Engineer: Which surface of the target does this nanobody cover? The target is a bacterial plasmid stabilization system protein.

Target sequence: MNLEKNWELKIDPGVYKDLSKIPKNYATKIWDAISYFSNSPYSGDIEKIKGEVNLWRRRVGVYRIFYEIYPKVNFIHILWIERRSSKTY

Starting nanobody: EVQLVESGGGLVQAGGSLRLFCAASGFTYDDYYDSWLRQAPGKRREWVALIYADGTTAYADSVKDRFTISRDNAKNTVSLQMNSLKPEDTAIYFCARPRKYTRENYGNTPMYWGQGTQVTVSS

Predicted starting complex, target first:
Amino acid sequence: MNLEKNWELKIDPGVYKDLSKIPKNYATKIWDAISYFSNSPYSGDIEKIKGEVNLWRRRVGVYRIFYEIYPKVNFIHILWIERRSSKTY
Amino acid sequence: EVQLVESGGGLVQAGGSLRLFCAASGFTYDDYYDSWLRQAPGKRREWVALIYADGTTAYADSVKDRFTISRDNAKNTVSLQMNSLKPEDTAIYFCARPRKYTRENYGNTPMYWGQGTQVTVSS
């Protein structure tokens, strides 16, 4: 069952730039995930970033989508996409 | 130093109106969004309204069509017009101005808050 509410989705212009640098097959999968956020931002492999008020990430293969969720106002802001890399701590 | 000062709160009868103001001073590093949050007794602070520089707004369903957030960049103020007030709108109202998250700054991103202004709506 889909959520009863529609989420308003704002996409940072930098996301389009990020997608343009990603191989087409992966960019399509990432865009499909972003497009689905208006139905449910809680689907998929998601995690809230510790120590931040409302920053989240969603994994799509080797990529991560970073975004803000504002549940009380049904609003989502997609901020950037990055590849999960050797930058591990 | 960034300071946010809320004003315009008070006691009002149900069905009435109030207009809240938030004055910002100091140097800000972002023109991101401004927001109003509220905290009712015994509850967590929650977002009520947001307004981005491009005019994009978002509202809680419980206040949609009754509250209007507006921004005056020239005066560095944000306001919340609250109409058709209900007892459940009783809360301390805070304005907040976040820093925009980036790849470089997340994990260390402060949120700037005012001290709040009390709104009490009697039935």
């Amino acid at each position: 069952m889909n959520l009863e509410k529609n989420w308003e989705l704002k996409i940072d212009p930098g996301v389009y730039k990020d997608l343009s640098k990603i191989p087409k097959n992966y960019a399509t999968k990432i865009w499909d995930a972003i497009s689905y956020f208006s139905n449910s931002p809680y689907s998929g492999d998601i995690e809230k970033i510790k120590g931040e008020v409302n920053l989240w990430r969603r994994r799509v293969g080797v990529y991560r989508i970073f975004y803000e969720i504002y549940p009380k106002v049904n609003f989502i802001h997609i901020l950037w996409i990055e590849r999960r890399s050797s930058k591990t701590y | 130093e960034v300071q946010l000062v809320e004003s315009g709160g008070g006691l009002v009868q149900a069905g009435g109106s109030l207009r809240l103001f938030c004055a910002a001073s100091g140097f800000t590093y972002d023109d991101y969004y401004d927001s109003w949050l509220r905290q009712a007794p015994g509850k967590r602070r929650e977002w009520v309204a947001l307004i981005y520089a491009d005019g994009t707004t978002a509202y809680a369903d419980s206040v949609k069509d009754r509250f209007t957030i507006s921004r005056d960049n020239a005066k560095n103020t944000v306001s919340l017009q609250m109409n058709s007030l209900k007892p459940e709108d009783t809360a301390i109202y805070f304005c907040a101005r976040p820093r925009k998250y980036t790849r470089e700054n997340y994990g260390n991103t402060p949120m700037y808050w005012g001290q709040g202004t009390q709104v009490t709506v009697s039935s």

Analyst: It covers a face built mostly from strands, where the target's L55, F66, Y70, F75, L79 and W80 offer nonpolar surface. Among and around them lie the acidic D12, D18, E52 and E68 and the basic K5, K10 and K72. Numbering runs sequentially along each chain, without an antibody scheme. The structures are predicted, and every verdict on binding is computed from their interfaces rather than measured.

Engineer: The first step is D54→L, in the binder's CDR2. What happens?

Analyst: D54 forms a salt bridge with target K10. With leucine, the design is predicted to bind far more weakly, so the starting sequence remains the working design. The variant cannot be placed reliably on the target. Leucine has no charge to offer the lysine, which may explain the loss.

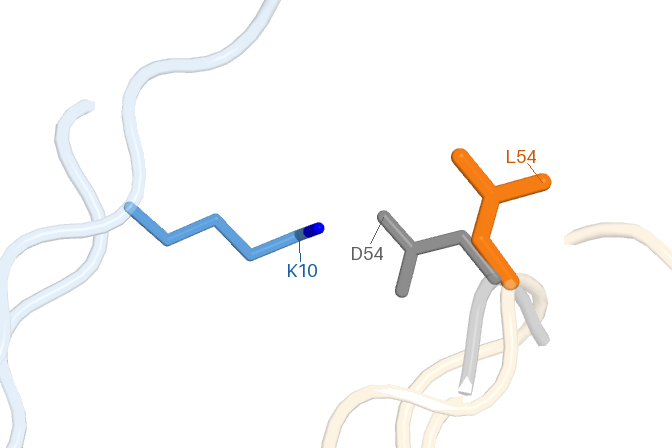
D54→L is overlaid on the earlier pose near target K10, with the old side chain gray, the new one orange and target residues blue. Here and below, any dashes link polar atoms that lie close in one sampled model; the text counts only contacts that most of the models share.

Engineer: What about Y32→V in CDR1 with R103→G in CDR3?

Analyst: Y32 hydrogen-bonds to target E68 and H77. R103 pairs with target D18, lies against W80 and bonds to the backbone of I81. Together the changes are expected to reduce affinity sharply, and both are dropped. No dependable binding arrangement emerges. Both remove large side chains with polar tips, so either could be responsible.

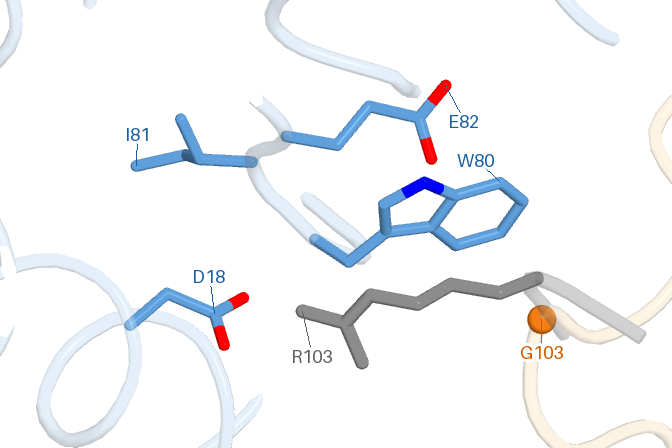
R103→G is overlaid on the earlier pose beside target D18, W80, I81 and E82.

Engineer: And P98→R with M111→E, both in CDR3?

Analyst: P98 has no consistent contact, while M111 rests on target V53. This pair is predicted to improve binding and enters the working design. R98 makes a salt bridge with target E68 and a hydrogen bond to Y70, and E111 still touches V53. Nearby, binder Y32 loses its bond to target E68, and binder Y33 switches from target Y70 to H77. The new charge pair plausibly helps, though this step cannot separate the changes.

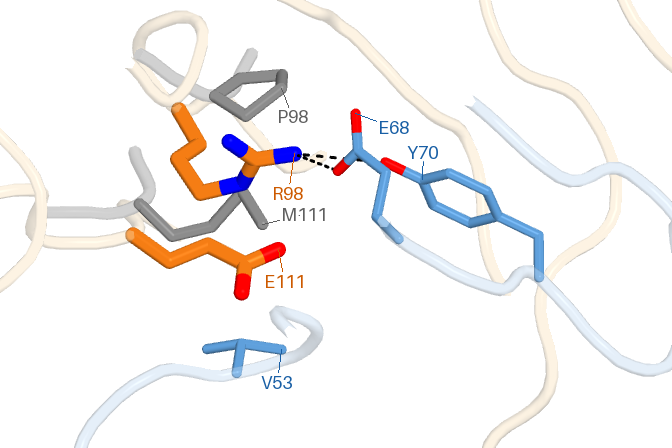
P98→R and M111→E appear with target V53, E68 and Y70.

Engineer: How does Y52→L in CDR2 fare?

Analyst: Y52 sits against target K10, F75 and H77. The leucine version is predicted to bind more tightly and is carried forward. It touches the same residues, while binder Y33 gains a hydrogen bond to target E68 and binder L50 meets target F75. A smaller nonpolar side chain may let its neighbours settle closer.

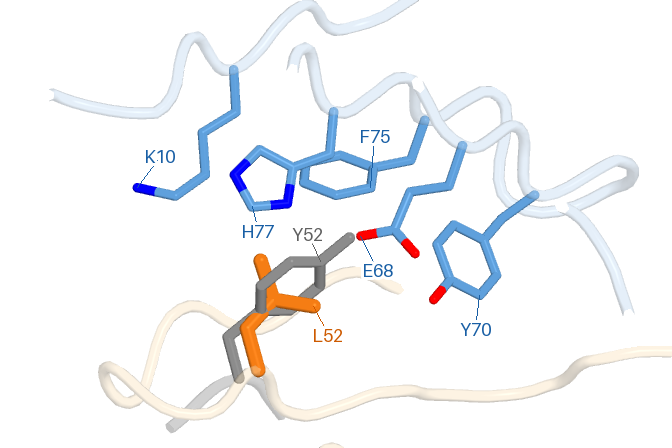
Y52→L is shown among target K10, E68, Y70, F75 and H77.

Engineer: What does Y106→F do in CDR3?

Analyst: Y106 nestles among target I49, L55, F66 and W80. Predicted binding is about the same, so tyrosine stays. Phenylalanine keeps all those partners except I49, suggesting that this nonpolar patch has little need for the hydroxyl.

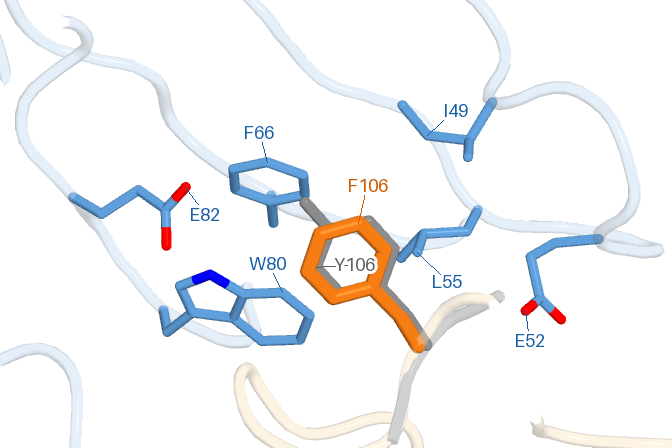
Y106→F faces target I49, L55, F66 and W80.

Engineer: Next is L50→E in CDR2, together with R98→F.

Analyst: L50 touches target Y70, V73 and F75. R98, in the working design, pairs with target E68 and hydrogen-bonds to N54 and Y70. The variant is predicted to bind far worse and is set aside. Its position on the target is uncertain. Putting a charge against nonpolar surface and removing a salt bridge could each be costly.

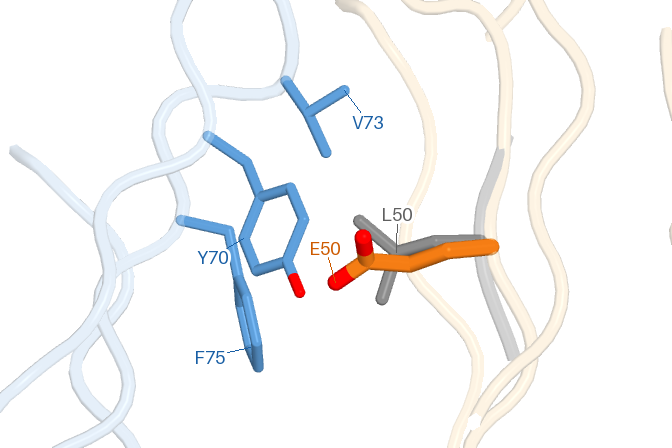
L50→E is overlaid on the earlier pose next to target Y70, V73 and F75.

Engineer: Suppose CDR3 takes K100→R and Y101→W.

Analyst: K100 pairs with target D12. Y101 lies against target E52, L55, L79 and W80 and bonds to the V53 backbone. The combination is expected to reduce affinity, so neither is kept. R100 preserves the salt bridge. W101 adds contacts with target N54 and E68 and a bond to E52, but loses the backbone bond. The larger ring may fit less well, although the arginine could also contribute.

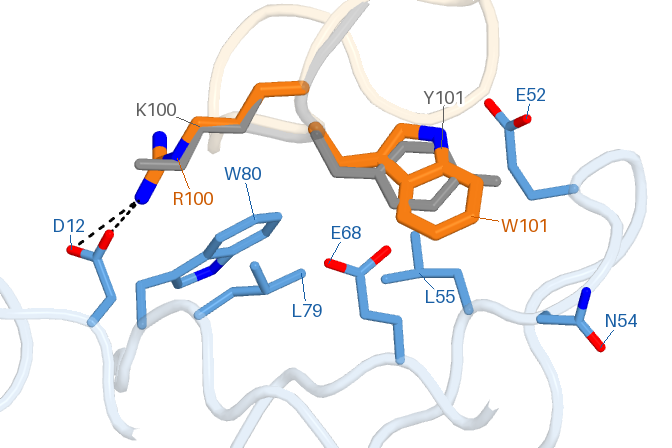
K100→R and Y101→W are drawn with target D12, E52, N54, L55, E68, L79 and W80.

Engineer: What follows from T109→P, further along CDR3?

Analyst: T109 only grazes target E52. Proline is predicted to impair binding and is not adopted. It makes no lasting contact, binder Y33 loses its bond to target E68, and binder W47 leaves target V53. Proline's constrained backbone may reshape the loop and disturb contacts elsewhere.

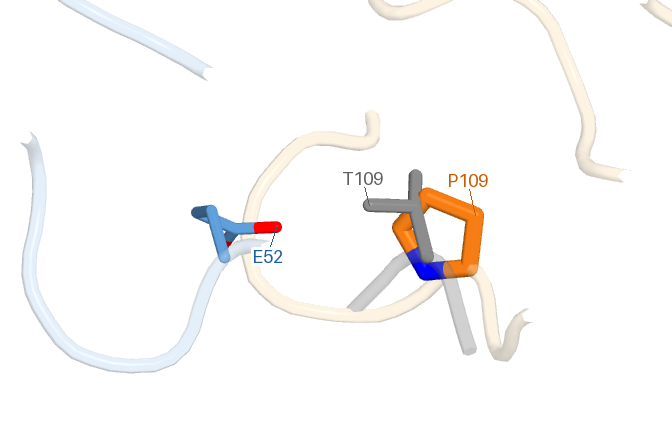
T109→P is shown near target E52.

Engineer: And R98→S combined with T109→G?

Analyst: R98 links target N54, E68 and Y70, whereas T109 just brushes E52. This design is predicted to bind much more weakly and is discarded. Neither replacement holds a steady contact. Losing the arginine's network is a likely cause, but the glycine's share is unknown.

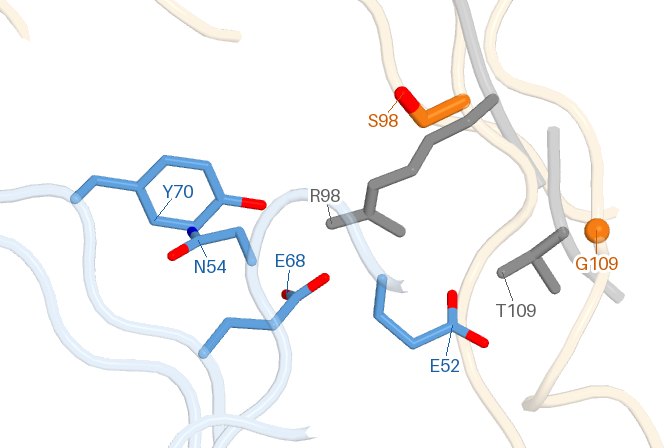
R98→S and T109→G appear beside target E52, N54, E68 and Y70.

Engineer: Back in CDR2, what about D54→F?

Analyst: D54 still pairs with target K10. Phenylalanine is expected to reduce affinity, so aspartate remains. The ring finds no stable partner, and binder L52 also loses touch with that lysine. As with leucine here, nonpolar bulk seems a poor substitute for the negative charge.

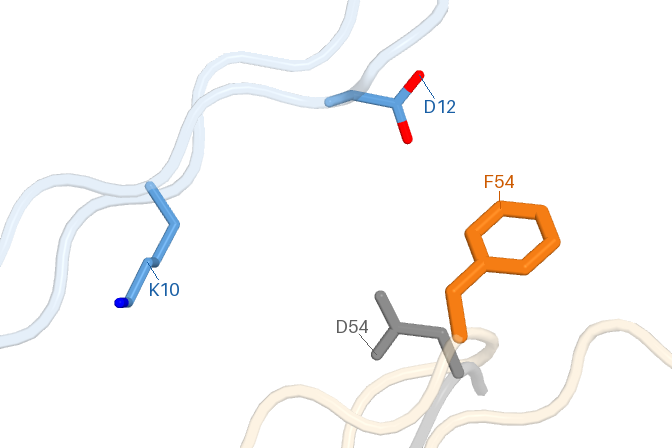
D54→F is drawn with target K10 and D12.

Engineer: What does R98→S do alone?

Analyst: It removes the arginine that bonds to target N54, E68 and Y70. That is predicted to impair binding severely, and R98 stays. Serine, probably too short to reach, engages none of them, and binder Y33 loses its bond to target E68. A large loss therefore does not require the glycine at binder position 109.

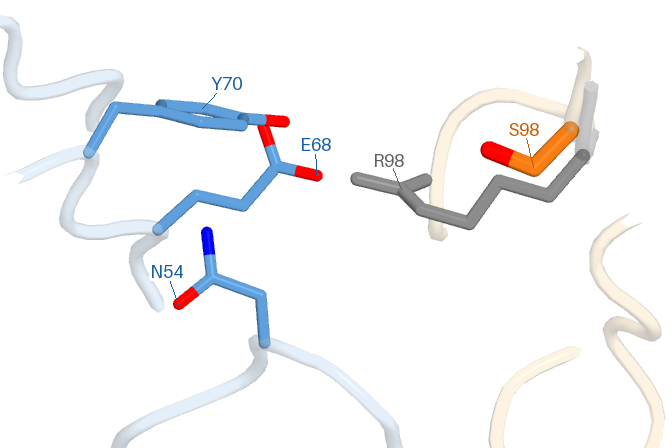
R98→S is shown with target N54, E68 and Y70.

Engineer: And R98→T?

Analyst: The same salt bridge and hydrogen bonds are involved. The threonine variant is also predicted to bind far worse and is rejected. It has no persistent contact with the target. A short hydroxyl side chain apparently cannot replace arginine's reach and positive charge.

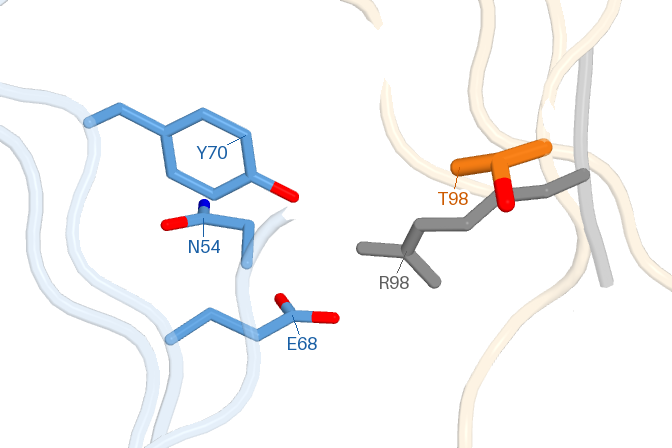
R98→T is viewed against target N54, E68 and Y70.

Engineer: How about T109→N?

Analyst: T109 sits at the fringe, lightly touching target E52. Expected affinity is essentially unchanged, and threonine is retained. Asparagine makes the same glancing contact. Set beside the proline result, this suggests that backbone shape matters more here than the exact polar side chain.

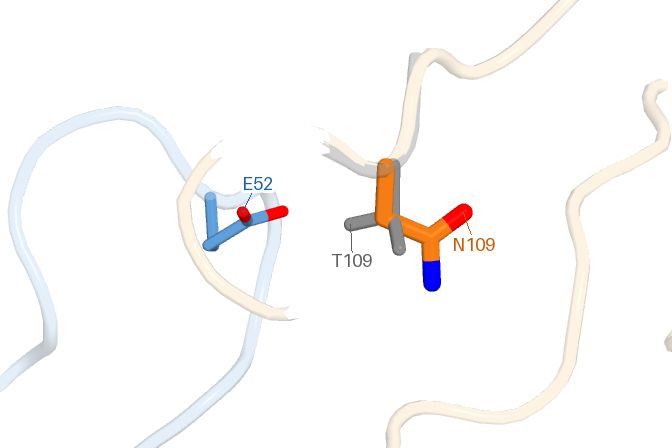
T109→N appears alongside target E52.

Engineer: What comes of L50→I?

Analyst: L50 leans on target Y70, V73 and F75. The variant is predicted to bind about equally well, leaving the working design as it is. Isoleucine keeps target Y70 and F75 but not V73, so the patch seems to tolerate different nonpolar shapes.

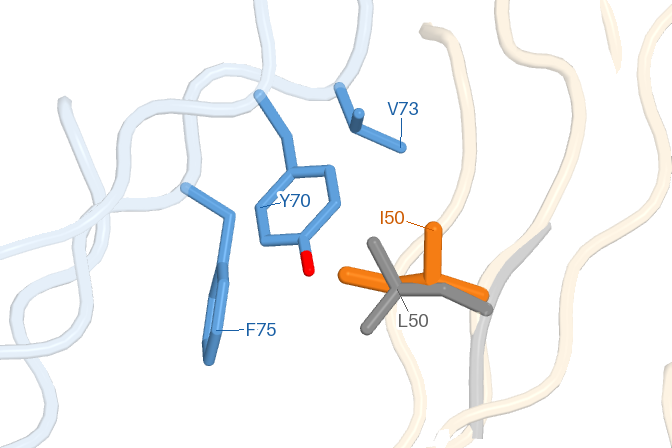
L50→I is shown by target Y70, V73 and F75.

Engineer: Now take Y59→F in CDR2 with Y101→R.

Analyst: Y59 skims target V73, and Y101 covers target E52, L55, L79 and W80 while bonding to the V53 backbone. Predicted affinity hardly moves, and neither change is kept. F59 remains marginal. R101 forms salt bridges with target E52 and E68, bonds to N54 and the V53 backbone, and still touches L55 and W80. Binder Y33, however, loses its hold on target E68, so gains and losses may cancel.

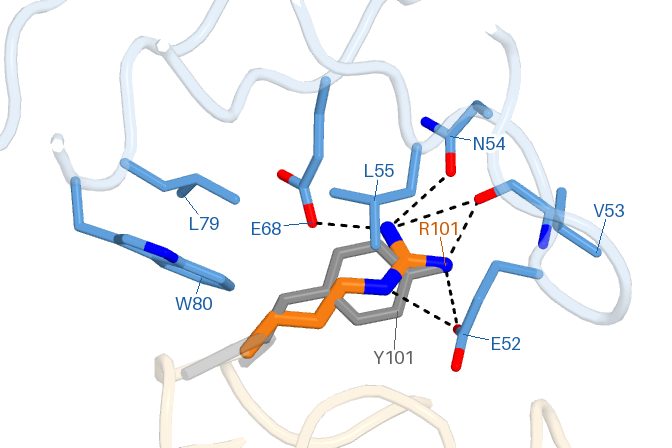
Y101→R is drawn among target E52, V53, N54, L55, E68, L79 and W80.

Engineer: What is the effect of G107→Y in CDR3?

Analyst: G107 hydrogen-bonds through its backbone to target E52. With tyrosine the nanobody is predicted to bind more weakly, so glycine stays. That bond disappears with no steady contact in its place, and binder Y101 loses its bond to target V53. The loop may need glycine's small size or flexibility to approach closely.

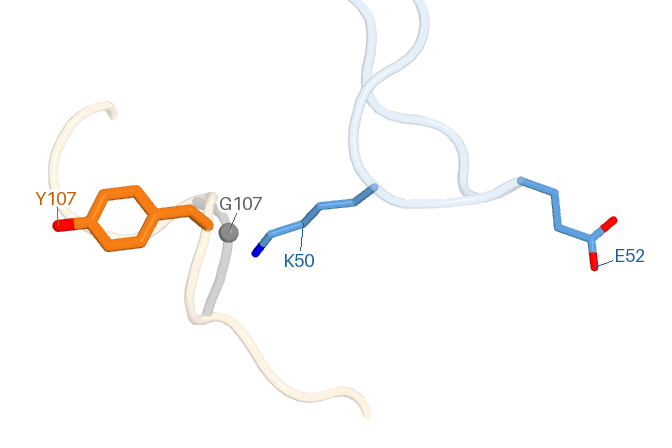
G107→Y is shown near target K50 and E52.

Engineer: Consider Y33→K in CDR1 with A58→W in CDR2.

Analyst: Y33 hydrogen-bonds to target E68 and H77, and A58 touches target F75. Binding is predicted to be much the same, so the pair is not carried forward. K33 bonds to target Y70 instead, and W58 spreads over target E8, K10 and F75. The added surface may offset the lost bonds, though neither change is seen alone.

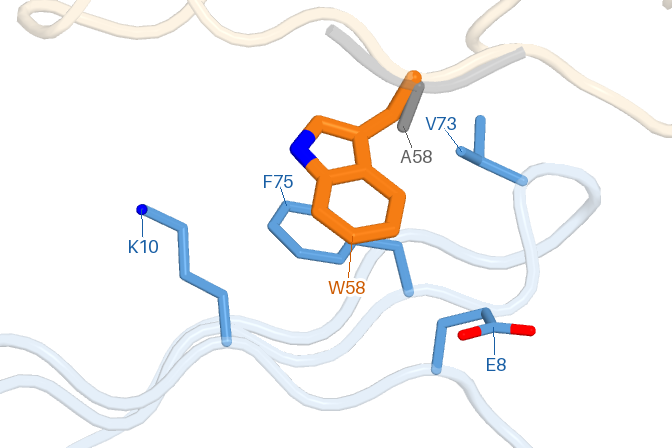
A58→W appears with target E8, K10, V73 and F75.

Engineer: What about Y106→L with G107→I?

Analyst: Y106 contacts target I49, L55, F66 and W80, beside the backbone bond from G107 to target E52. These changes are predicted to impair binding and are left out. L106 reaches only target L55 and W80, and I107 scarcely meets E52. Thinner packing and the missing bond could both contribute.

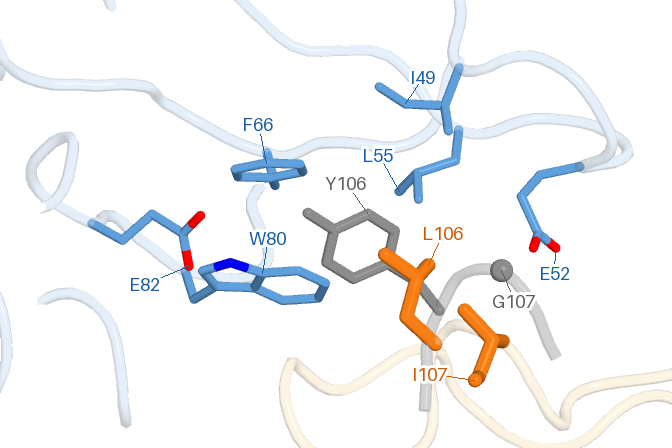
Y106→L and G107→I are drawn with target I49, E52, L55, F66 and W80.

Engineer: And L50→P?

Analyst: L50 lies against target Y70, V73 and F75. Proline is expected to enhance affinity and joins the working design. It keeps target Y70 and V73, gives up F75 and adds nothing, so the contacts do not explain the gain. Proline might favor a backbone shape suited to this surface.

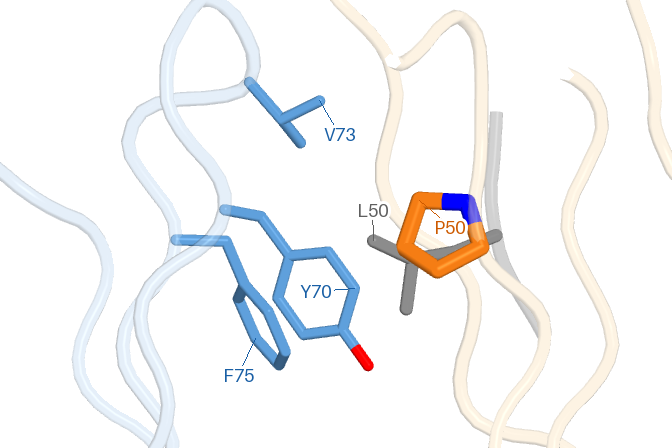
L50→P is shown against target Y70, V73 and F75.

Engineer: Which design comes out best overall?

Analyst: The one carrying L50→P, Y52→L, P98→R and M111→E. It is predicted to bind far better than the starting nanobody, and its interface is modelled with confidence.

Its sequence: EVQLVESGGGLVQAGGSLRLFCAASGFTYDDYYDSWLRQAPGKRREWVAPILADGTTAYADSVKDRFTISRDNAKNTVSLQMNSLKPEDTAIYFCARRRKYTRENYGNTPEYWGQGTQVTVSS

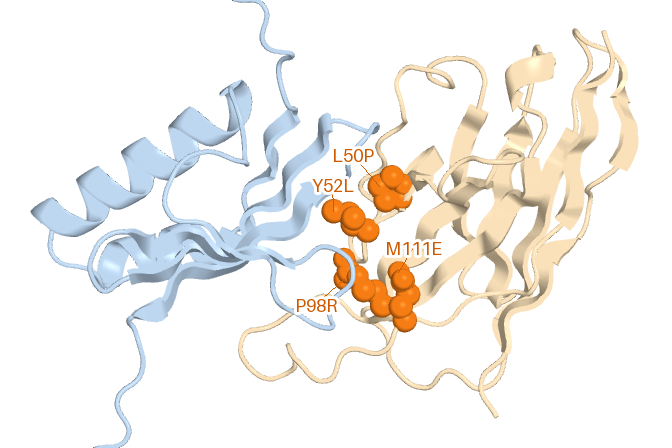
The whole final complex shows the target in pale blue and the binder in pale orange, with side chains that differ from the start as orange spheres.

Engineer: So what does this target want from a binder?

Analyst: The predictions favor well-placed charges around nonpolar packing. The clearest cases are binder R98, long and positive, reaching target E68, N54 and Y70, and binder D54, negative, facing target K10. Binder K100 and R103 pair with target D12 and D18, though no step isolates their value.

For packing, the predictions favor compact nonpolar residues at binder positions 50 and 52, with proline and leucine the best of those tried. Tyrosine or phenylalanine at binder 106 suits target L55, F66 and W80. Binder Y101 covers the adjoining surface, where arginine also appears tolerable, and glycine at binder 107 lets the backbone meet target E52.

They argue against short side chains at binder 98, nonpolar ones at 54, bulk at 107 and proline at 109. Extra contacts alone are a poor guide, since neither variant that adds a tryptophan is predicted to bind better.